The target is the proteolytic subunit of the ATP-dependent Clp protease from Bacteroidota.

Target sequence: MVTDNSAGSERAYDIYSLLLKERIIFLGESINETTAALVVAQLIYLNSVDTNQTINLYIQSPGGVVYSGMAIYDTMKMMKAPVATYAVGFTGSMATFLLSAGDKGMRYALPHATVHMHPTGGGSKGYTEDVRIATREQERLQTQIFYLMGKHTGHTWKEIEEFFLRDKYLNAQEAKEYGIVDEVMGDADDLVVLNNAELDIHLMTGNN

Starting antibody Fv, numbered sequentially along each chain: VH: EVQLVESGGGLVQPGGSLRLSCAASGFDFSKNSFHWVRQAPGKGLEWVASINLIFNTQYYADSVKGRFTISADTSKNTAYLQMNSLRAEDTAVYYCARTHGAIGLDYWGQGTLVTVSS VL: DIQMTQSPSSLSASVGDRVTITCRASQSIDDDLAWYQQKPGKAPKLLIYSNRRLLSGVPSRFSGSRSGTDFTLTISSLQPEDFATYYCQQYYNGIYTFGQGTKVEIK

Computed backbone of the complex, before any changes:
Amino acid sequence: MVTDNSAGSERAYDIYSLLLKERIIFLGESINETTAALVVAQLIYLNSVDTNQTINLYIQSPGGVVYSGMAIYDTMKMMKAPVATYAVGFTGSMATFLLSAGDKGMRYALPHATVHMHPTGGGSKGYTEDVRIATREQERLQTQIFYLMGKHTGHTWKEIEEFFLRDKYLNAQEAKEYGIVDEVMGDADDLVVLNNAELDIHLMTGNN
Amino acid sequence: EVQLVESGGGLVQPGGSLRLSCAASGFDFSKNSFHWVRQAPGKGLEWVASINLIFNTQYYADSVKGRFTISADTSKNTAYLQMNSLRAEDTAVYYCARTHGAIGLDYWGQGTLVTVSS
Amino acid sequence: DIQMTQSPSSLSASVGDRVTITCRASQSIDDDLAWYQQKPGKAPKLLIYSNRRLLSGVPSRFSGSRSGTDFTLTISSLQPEDFATYYCQQYYNGIYTFGQGTKVEIK
Repeated sequence: MVTDNSAGSERAYDIYSLLLKERIIFLGESINETTAALVVAQLIYLNSVDTNQTINLYIQSPGGVVYSGMAIYDTMKMMKAPVATYAVGFTGSMATFLLSAGDKGMRYALPHATVHMHPTGGGSKGYTEDVRIATREQERLQTQIFYLMGKHTGHTWKEIEEFFLRDKYLNAQEAKEYGIVDEVMGDADDLVVLNNAELDIHLMTGNN
Repeated sequence: EVQLVESGGGLVQPGGSLRLSCAASGFDFSKNSFHWVRQAPGKGLEWVASINLIFNTQYYADSVKGRFTISADTSKNTAYLQMNSLRAEDTAVYYCARTHGAIGLDYWGQGTLVTVSS
Repeated sequence: DIQMTQSPSSLSASVGDRVTITCRASQSIDDDLAWYQQKPGKAPKLLIYSNRRLLSGVPSRFSGSRSGTDFTLTISSLQPEDFATYYCQQYYNGIYTFGQGTKVEIK
């Protein structure tokens, strides 16, 4: 719990409530019905408060349930307010899809972020017809994700499919080169807090 | 300034071969997709082939599949179209164009004429 | 195979006229449509991408709109430099398909 004394009285907030006041949403968990409902609610709220100021979605997530990721995605695209995305730590699967879906020019990776593209996993159980129905739906959703990600990254959906099959790990600069993000936040000069003499800028971006 | 300059067009007999070049400058060649689009005399535009240099993937129109090969040499900032088993209907001005991001063909070369006749 | 049917094949107009050109896709292509202008002896120029977005430097008299699979290029007040052939082009699945073109001629 943290406190805020700005109005002349002390209030106790959890840290995420304070971040929300600054238009920051933190997706720091696997994507499921619960986490998606929270992010969706936060997006709707911030957009209702101010339709002109950027909503900042920080993403540290391995991905998760496709339906839940699509709920976040559709909500992001309905906002009047710009939605910026930030890759923090590790971002994979559906979370990488959401990272790429930020407003053009406002998709970021922090300097040491890892962006992971891997094939959708899964299996099906049940009677033969139940397995066939589930498999068709999974394929439909996967093609839809590849198509949308292709639009966001500037590649065809077949090219995106190929990359997902390769199970690739990208650093922040590679994520920019592949069109997943627009900018890498900071460089070696921005790492002064960590001791720039020992962490030389060449570990981050190859600054030449 | 972005520039694309085609070369290598000319007169060739049916069944012959020709290689077109597209020299690129003013941008990072290796981070782009390149396209060949042709236009027969007095006719409309027809997409022929593309190469994505980030993913190293190639795509072809059905009309040229198996006869044409698109490639690139990043050390020379040049894309190529190798045209084999040429036919009269391949006669056209061939344009090189690029795509960057989810934008259509935003830069085009001047075109090079290929004439296939006996 | 996505086909693009463009109409009319030609039209005559005067400077100052409002001109519309239509393009129909054989299936849904979302907003993945571009418009190009081509003058005789020259390469095409991109005008509009994503259905309605003007490329930087394109005059605001050009606009694009969509109704389902029907796309329209509009020139609100035709200028002398606008006499050219116009092409639509879809890029929905990474295979590029052009309409047959519309020639805009001086009346």

Every structure and every change in binding described here comes from computational prediction, with nothing measured at the bench.

## Heavy 101 and light 32

What happens with heavy Gly101Gln and light Asp32Lys together? In the parent, the CDR-H3 glycine grazes target Gly154, and the CDR-L1 aspartate hydrogen-bonds to target Tyr147.

The mutant underperforms badly in silico and cannot be placed reliably on the target. Glutamine may crowd a tight spot, or lysine may repel target Lys151, but the two effects can't be separated.

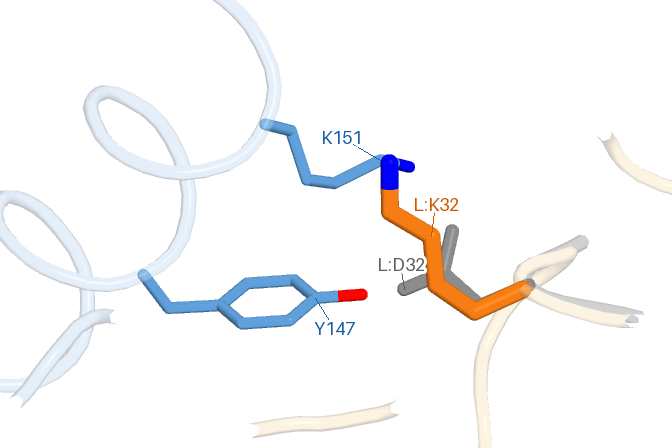
Light Asp32Lys overlaid on the parent's pose near Tyr147 and Lys151, with the old side chain gray, the new one orange and target residues blue. In every panel, a dashed line is a polar contact in that particular model; the discussion ignores those that don't recur across predictions.

## Heavy 103

How does heavy Ile103Tyr fare? This CDR-H3 isoleucine has no consistent contact with the target.

The mutation is predicted to destabilize the complex, and the docking becomes uncertain. No lost contact explains this, though a bulkier ring might disturb the loop.

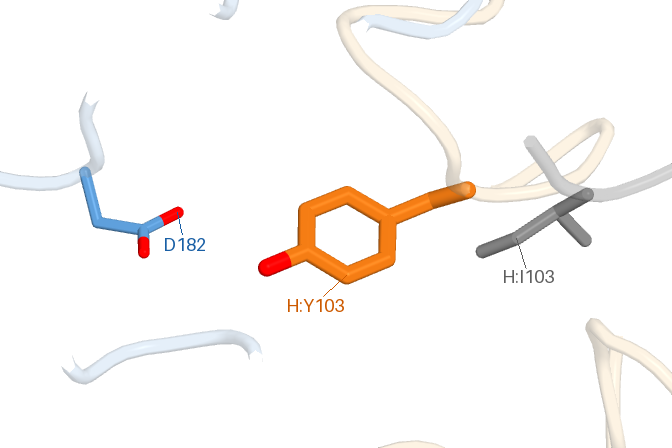
Heavy Ile103Tyr, shown with target Asp182.

## Light 32 and 93

What about light Asp32Ser with light Asn93Glu? Asp32 hydrogen-bonds to target Tyr147, while Asn93, in CDR-L3, only brushes target Thr156 and Trp157.

This pair outperforms the parent in silico and replaces it. Ser32 makes no lasting contact, but Glu93 lies against target Tyr147 and Thr156 and hydrogen-bonds to the Trp157 backbone. Elsewhere, heavy Ile54 leaves target His155, and heavy Asp28 ends up near the like-charged target Glu177. Glutamate's reach plausibly helps, though neither mutation is tested alone.

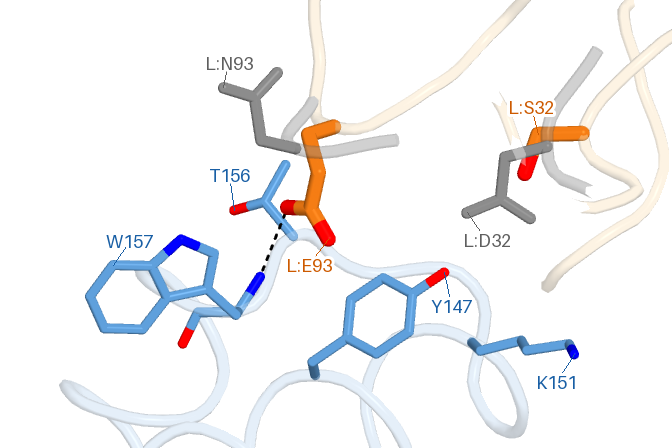
Light Asn93Glu and Asp32Ser with target Tyr147, Lys151, Thr156 and Trp157.

## Heavy 59

What does heavy Tyr59Asn do? The CDR-H2 tyrosine rests against target Thr156 and hydrogen-bonds to it.

In silico, the mutant underperforms. Asn59 has no stable contact with the target, probably because it is too short to span the gap the ring fills.

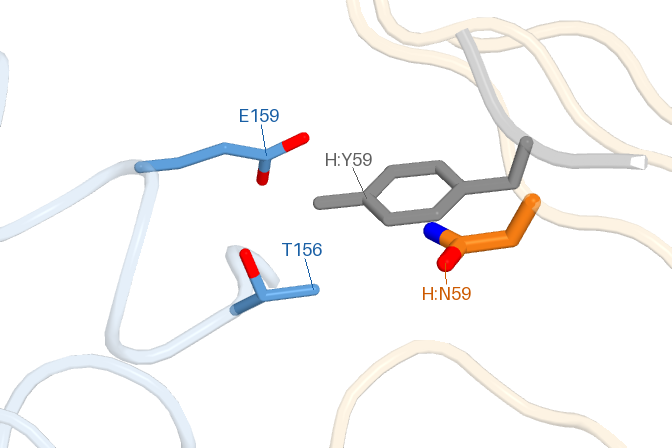
Heavy Tyr59Asn beside target Thr156 and Glu159.

## Light 53

Does light Arg53Tyr make a difference? The arginine, in CDR-L2, holds no regular contact with the target.

The change is predicted to stabilize the complex, and this mutant becomes the parent. Tyr53 settles against Lys104 in a target loop. An aromatic ring can cradle a lysine's hydrocarbon stem without bringing another positive charge close, which may explain the gain.

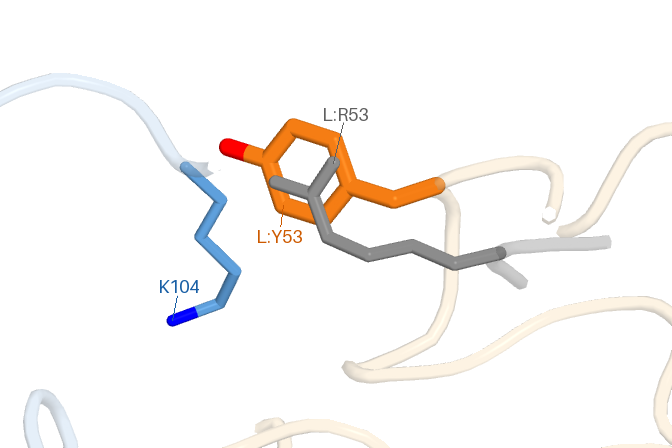
Light Arg53Tyr next to target Lys104.

## Heavy 102

How does CDR-H3 respond to heavy Ala102Pro? The alanine lightly touches target Lys104 and the stretch from Lys151 to Gly154.

The mutant performs on par with the parent in silico, so alanine stays. Proline skims the same stretch, without Lys104. The loop apparently accepts the rigid ring but gains little from it.

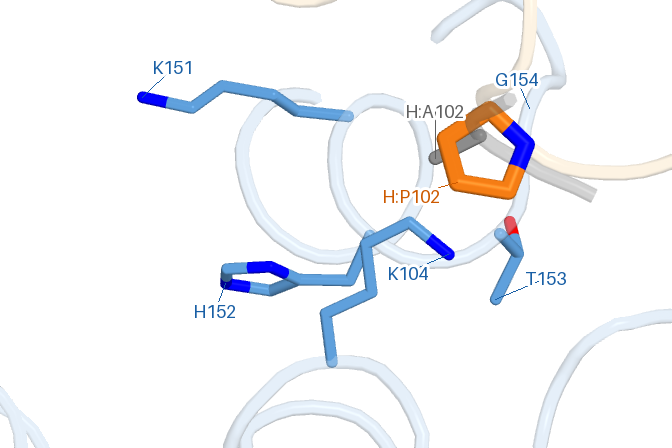
Heavy Ala102Pro with target Lys104 and Lys151 through Gly154.

## Heavy 52

What follows from heavy Asn52Gly? This CDR-H2 asparagine hydrogen-bonds to target His155 and Glu159, and sits snugly against the latter.

A large destabilization is predicted, with no trustworthy binding pose. Glycine has no side chain to make those bonds, and its flexibility may also loosen the loop.

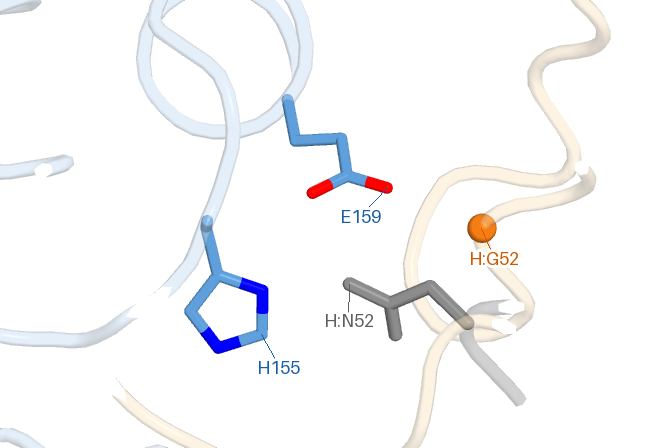
Heavy Asn52Gly with target His155 and Glu159.

## Heavy 28 and 57

How do heavy Asp28Asn and Thr57Arg work together? Asp28, in CDR-H1, sits near the similarly negative target Glu177. Thr57, in CDR-H2, touches and hydrogen-bonds to target Glu159.

Predicted stability is about unchanged, and the parent is kept. Asn28 hydrogen-bonds to target Glu177. Arg57 lies along target Lys158 and Glu159 and forms a salt bridge with Glu162, which heavy Phe55 now also touches. These gains may be offset by the loss of threonine's hydrogen bond.

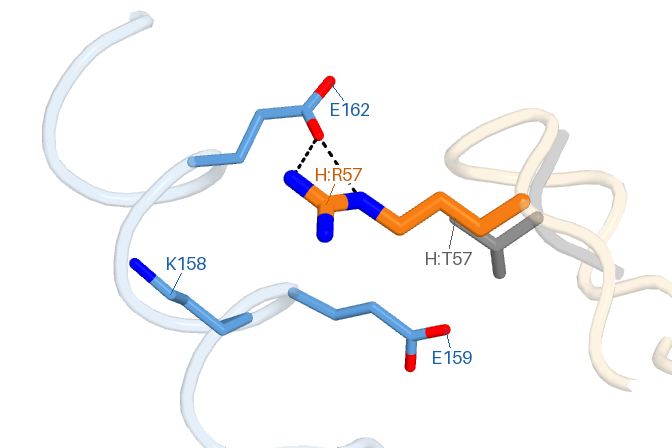
Heavy Thr57Arg among target Lys158, Glu159 and Glu162.

## Heavy 57

And heavy Thr57Pro on its own? The parent's threonine still leans on target Glu159 and hydrogen-bonds to it.

This mutant underperforms by a wide margin in silico, and its placement is unreliable. Arginine was tolerated here in the paired mutant, so the trouble may be that proline both constrains the backbone and offers no polar group in return.

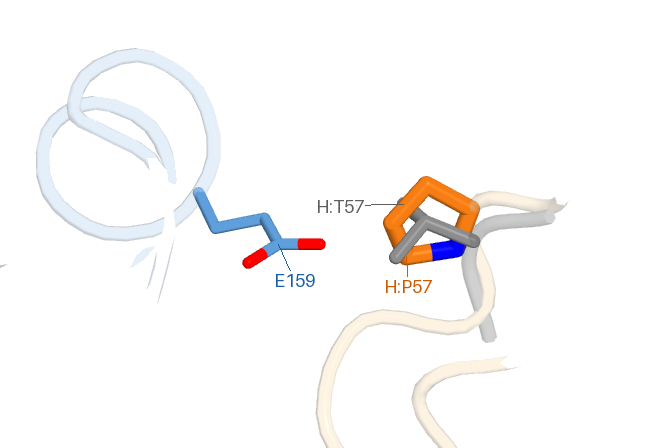
Heavy Thr57Pro overlaid on the parent's pose beside target Glu159.

## Heavy 55 and light 92

What comes of combining heavy Phe55Gly with light Tyr92Gln? The CDR-H2 phenylalanine nestles against target His155, Glu159 and Phe163, and the CDR-L3 tyrosine against target Tyr147.

The pair is predicted to destabilize the complex severely, and no convincing pose emerges. Stripping aromatic surface from both chains is a likely cause, but each mutation's share is unknown.

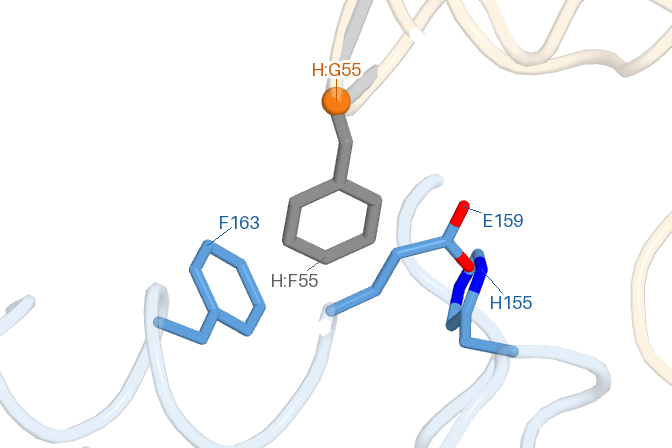
Heavy Phe55Gly overlaid on the parent's pose with target His155, Glu159 and Phe163.

## Light 92

How does light Tyr92Glu compare with the parent? The tyrosine's contact is with Tyr147, on a target helix.

The mutant outperforms in silico and is carried forward. Glu92 keeps that contact, adds a hydrogen bond to Tyr147 and forms a salt bridge with target Lys151. Light Ser32 also hydrogen-bonds to Lys151, while light Asp30 gives up its bonds to both target residues. Glutamate seems better placed to serve this hydroxyl and positive charge together.

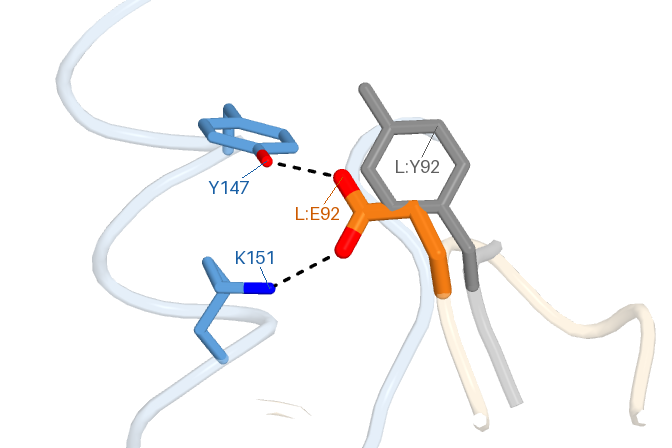
Light Tyr92Glu with target Tyr147 and Lys151.

## Heavy 102 again

What does heavy Ala102Pro do in the updated parent? The alanine still just reaches target Lys104 and Lys151 through Gly154.

Predicted stability again hardly moves, and alanine is retained. This time proline presses against target Lys104, but that contact appears to add little.

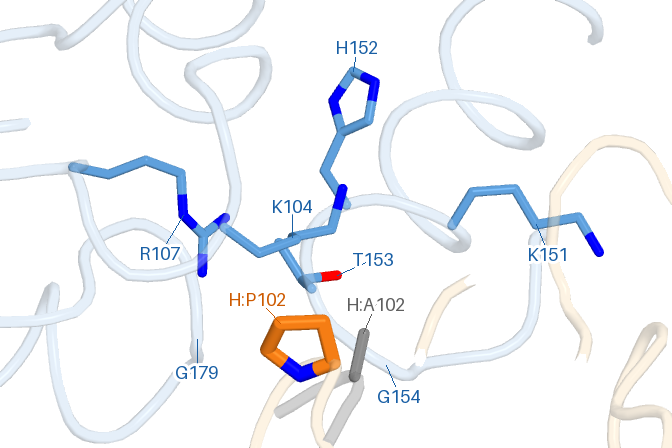
Heavy Ala102Pro with target Lys104, Arg107, Lys151 through Gly154, and Gly179.

## Heavy 55

What is the effect of heavy Phe55Tyr, which adds a hydroxyl? The parent's ring sits against target His155, Glu159 and Phe163.

The mutant falls far short of the parent in silico. Tyrosine touches the same residues, so the contacts don't explain the drop. Perhaps the hydroxyl is crowded, or buried without a partner.

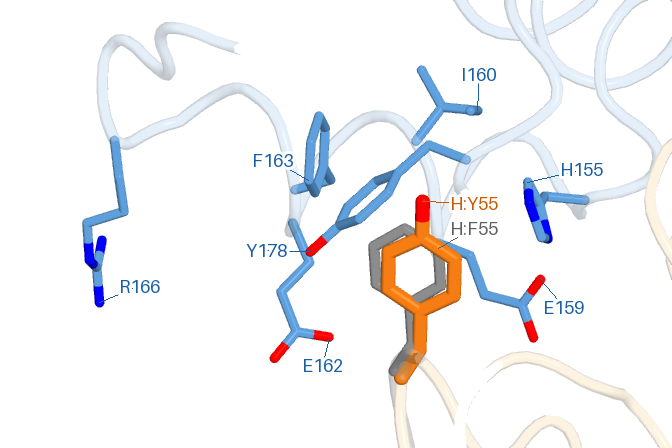
Heavy Phe55Tyr amid target His155, Glu159, Phe163 and their neighbors.

## Light 53 and 93

What happens with light Tyr53Arg and Glu93Asp? Tyr53 rests on target Lys104 and now hydrogen-bonds to Asp103. Glu93 contacts target Tyr147, Thr156 and Trp157, bonding to the Trp157 backbone.

Together they are predicted to destabilize the complex. Arg53 touches target Lys104 and bonds to its backbone, but misses Asp103. The shorter Asp93 keeps only the backbone bond. Light Ser32 and Glu92 lose their bonds to target Lys151, light Asp30 regains its salt bridge there, and light Tyr49 leaves Lys104. The earlier result at light 53 suggests arginine contributes to the loss, and aspartate may too.

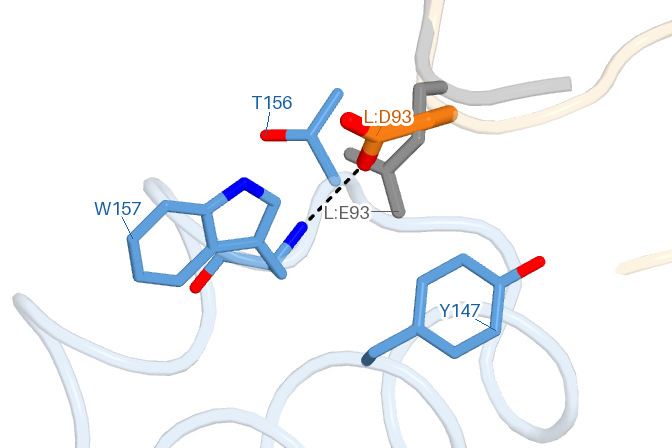
Light Glu93Asp with target Tyr147, Thr156 and Trp157.

## Heavy 31 and 55

How do heavy Lys31Arg and Phe55Leu fare? Lys31, in CDR-H1, lies against target Glu177, and Phe55 against target His155, Glu159 and Phe163.

The mutant underperforms sharply in silico. Arg31 adds a salt bridge to Glu177 and Leu55 keeps phenylalanine's neighbors, so the contacts offer no explanation. Leucine may fill the space less well than a flat ring, but it is not tested alone.

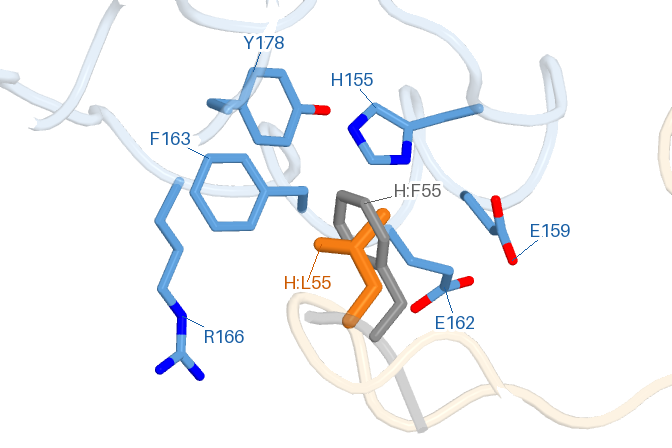
Heavy Phe55Leu amid target His155, Glu159, Phe163 and their neighbors.

## What the target favors

The best design carries light Asp32Ser, Arg53Tyr, Tyr92Glu and Asn93Glu, with the heavy chain unchanged. It far outperforms the starting antibody in silico, and its interface is predicted with confidence.

Final sequence: VH: EVQLVESGGGLVQPGGSLRLSCAASGFDFSKNSFHWVRQAPGKGLEWVASINLIFNTQYYADSVKGRFTISADTSKNTAYLQMNSLRAEDTAVYYCARTHGAIGLDYWGQGTLVTVSS VL: DIQMTQSPSSLSASVGDRVTITCRASQSIDDSLAWYQQKPGKAPKLLIYSNRYLLSGVPSRFSGSRSGTDFTLTISSLQPEDFATYYCQQYEEGIYTFGQGTKVEIK

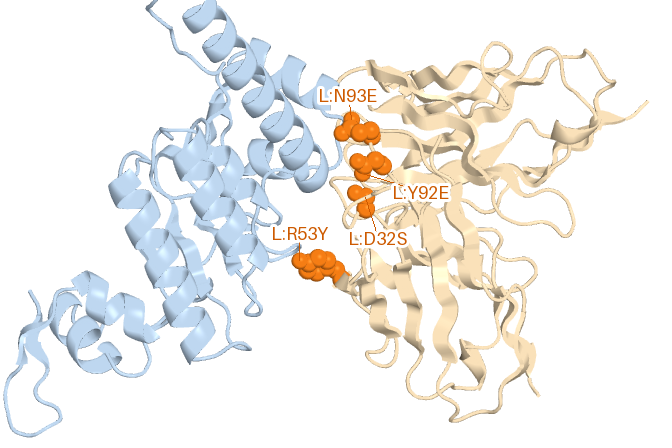
The final complex, with the target pale blue, the binder pale orange and the mutated side chains as orange spheres.

On the heavy chain, the predictions favor preserving CDR-H2 around target His155, Thr156, Glu159 and Phe163. That means a small hydrogen-bonding side chain at Asn52, a plain aromatic ring at Phe55, a polar residue at Thr57 and the reach of Tyr59. Every mutant that replaces Phe55 fares far worse, even the lone change to tyrosine.

On the light chain, they favor glutamate at 92 to engage target Tyr147 and Lys151, supported by a small polar Ser32. Glutamate at 93 reaches the Trp157 backbone, and tyrosine at 53 suits target Asp103 and Lys104.

The predictions argue against glycine at heavy 52, proline at heavy 57, tyrosine at heavy 103 and, less certainly, positive charges near target Lys104 and Lys151. An added salt bridge alone is no promise of tighter predicted binding: this surface appears to want the matching length and shape as well.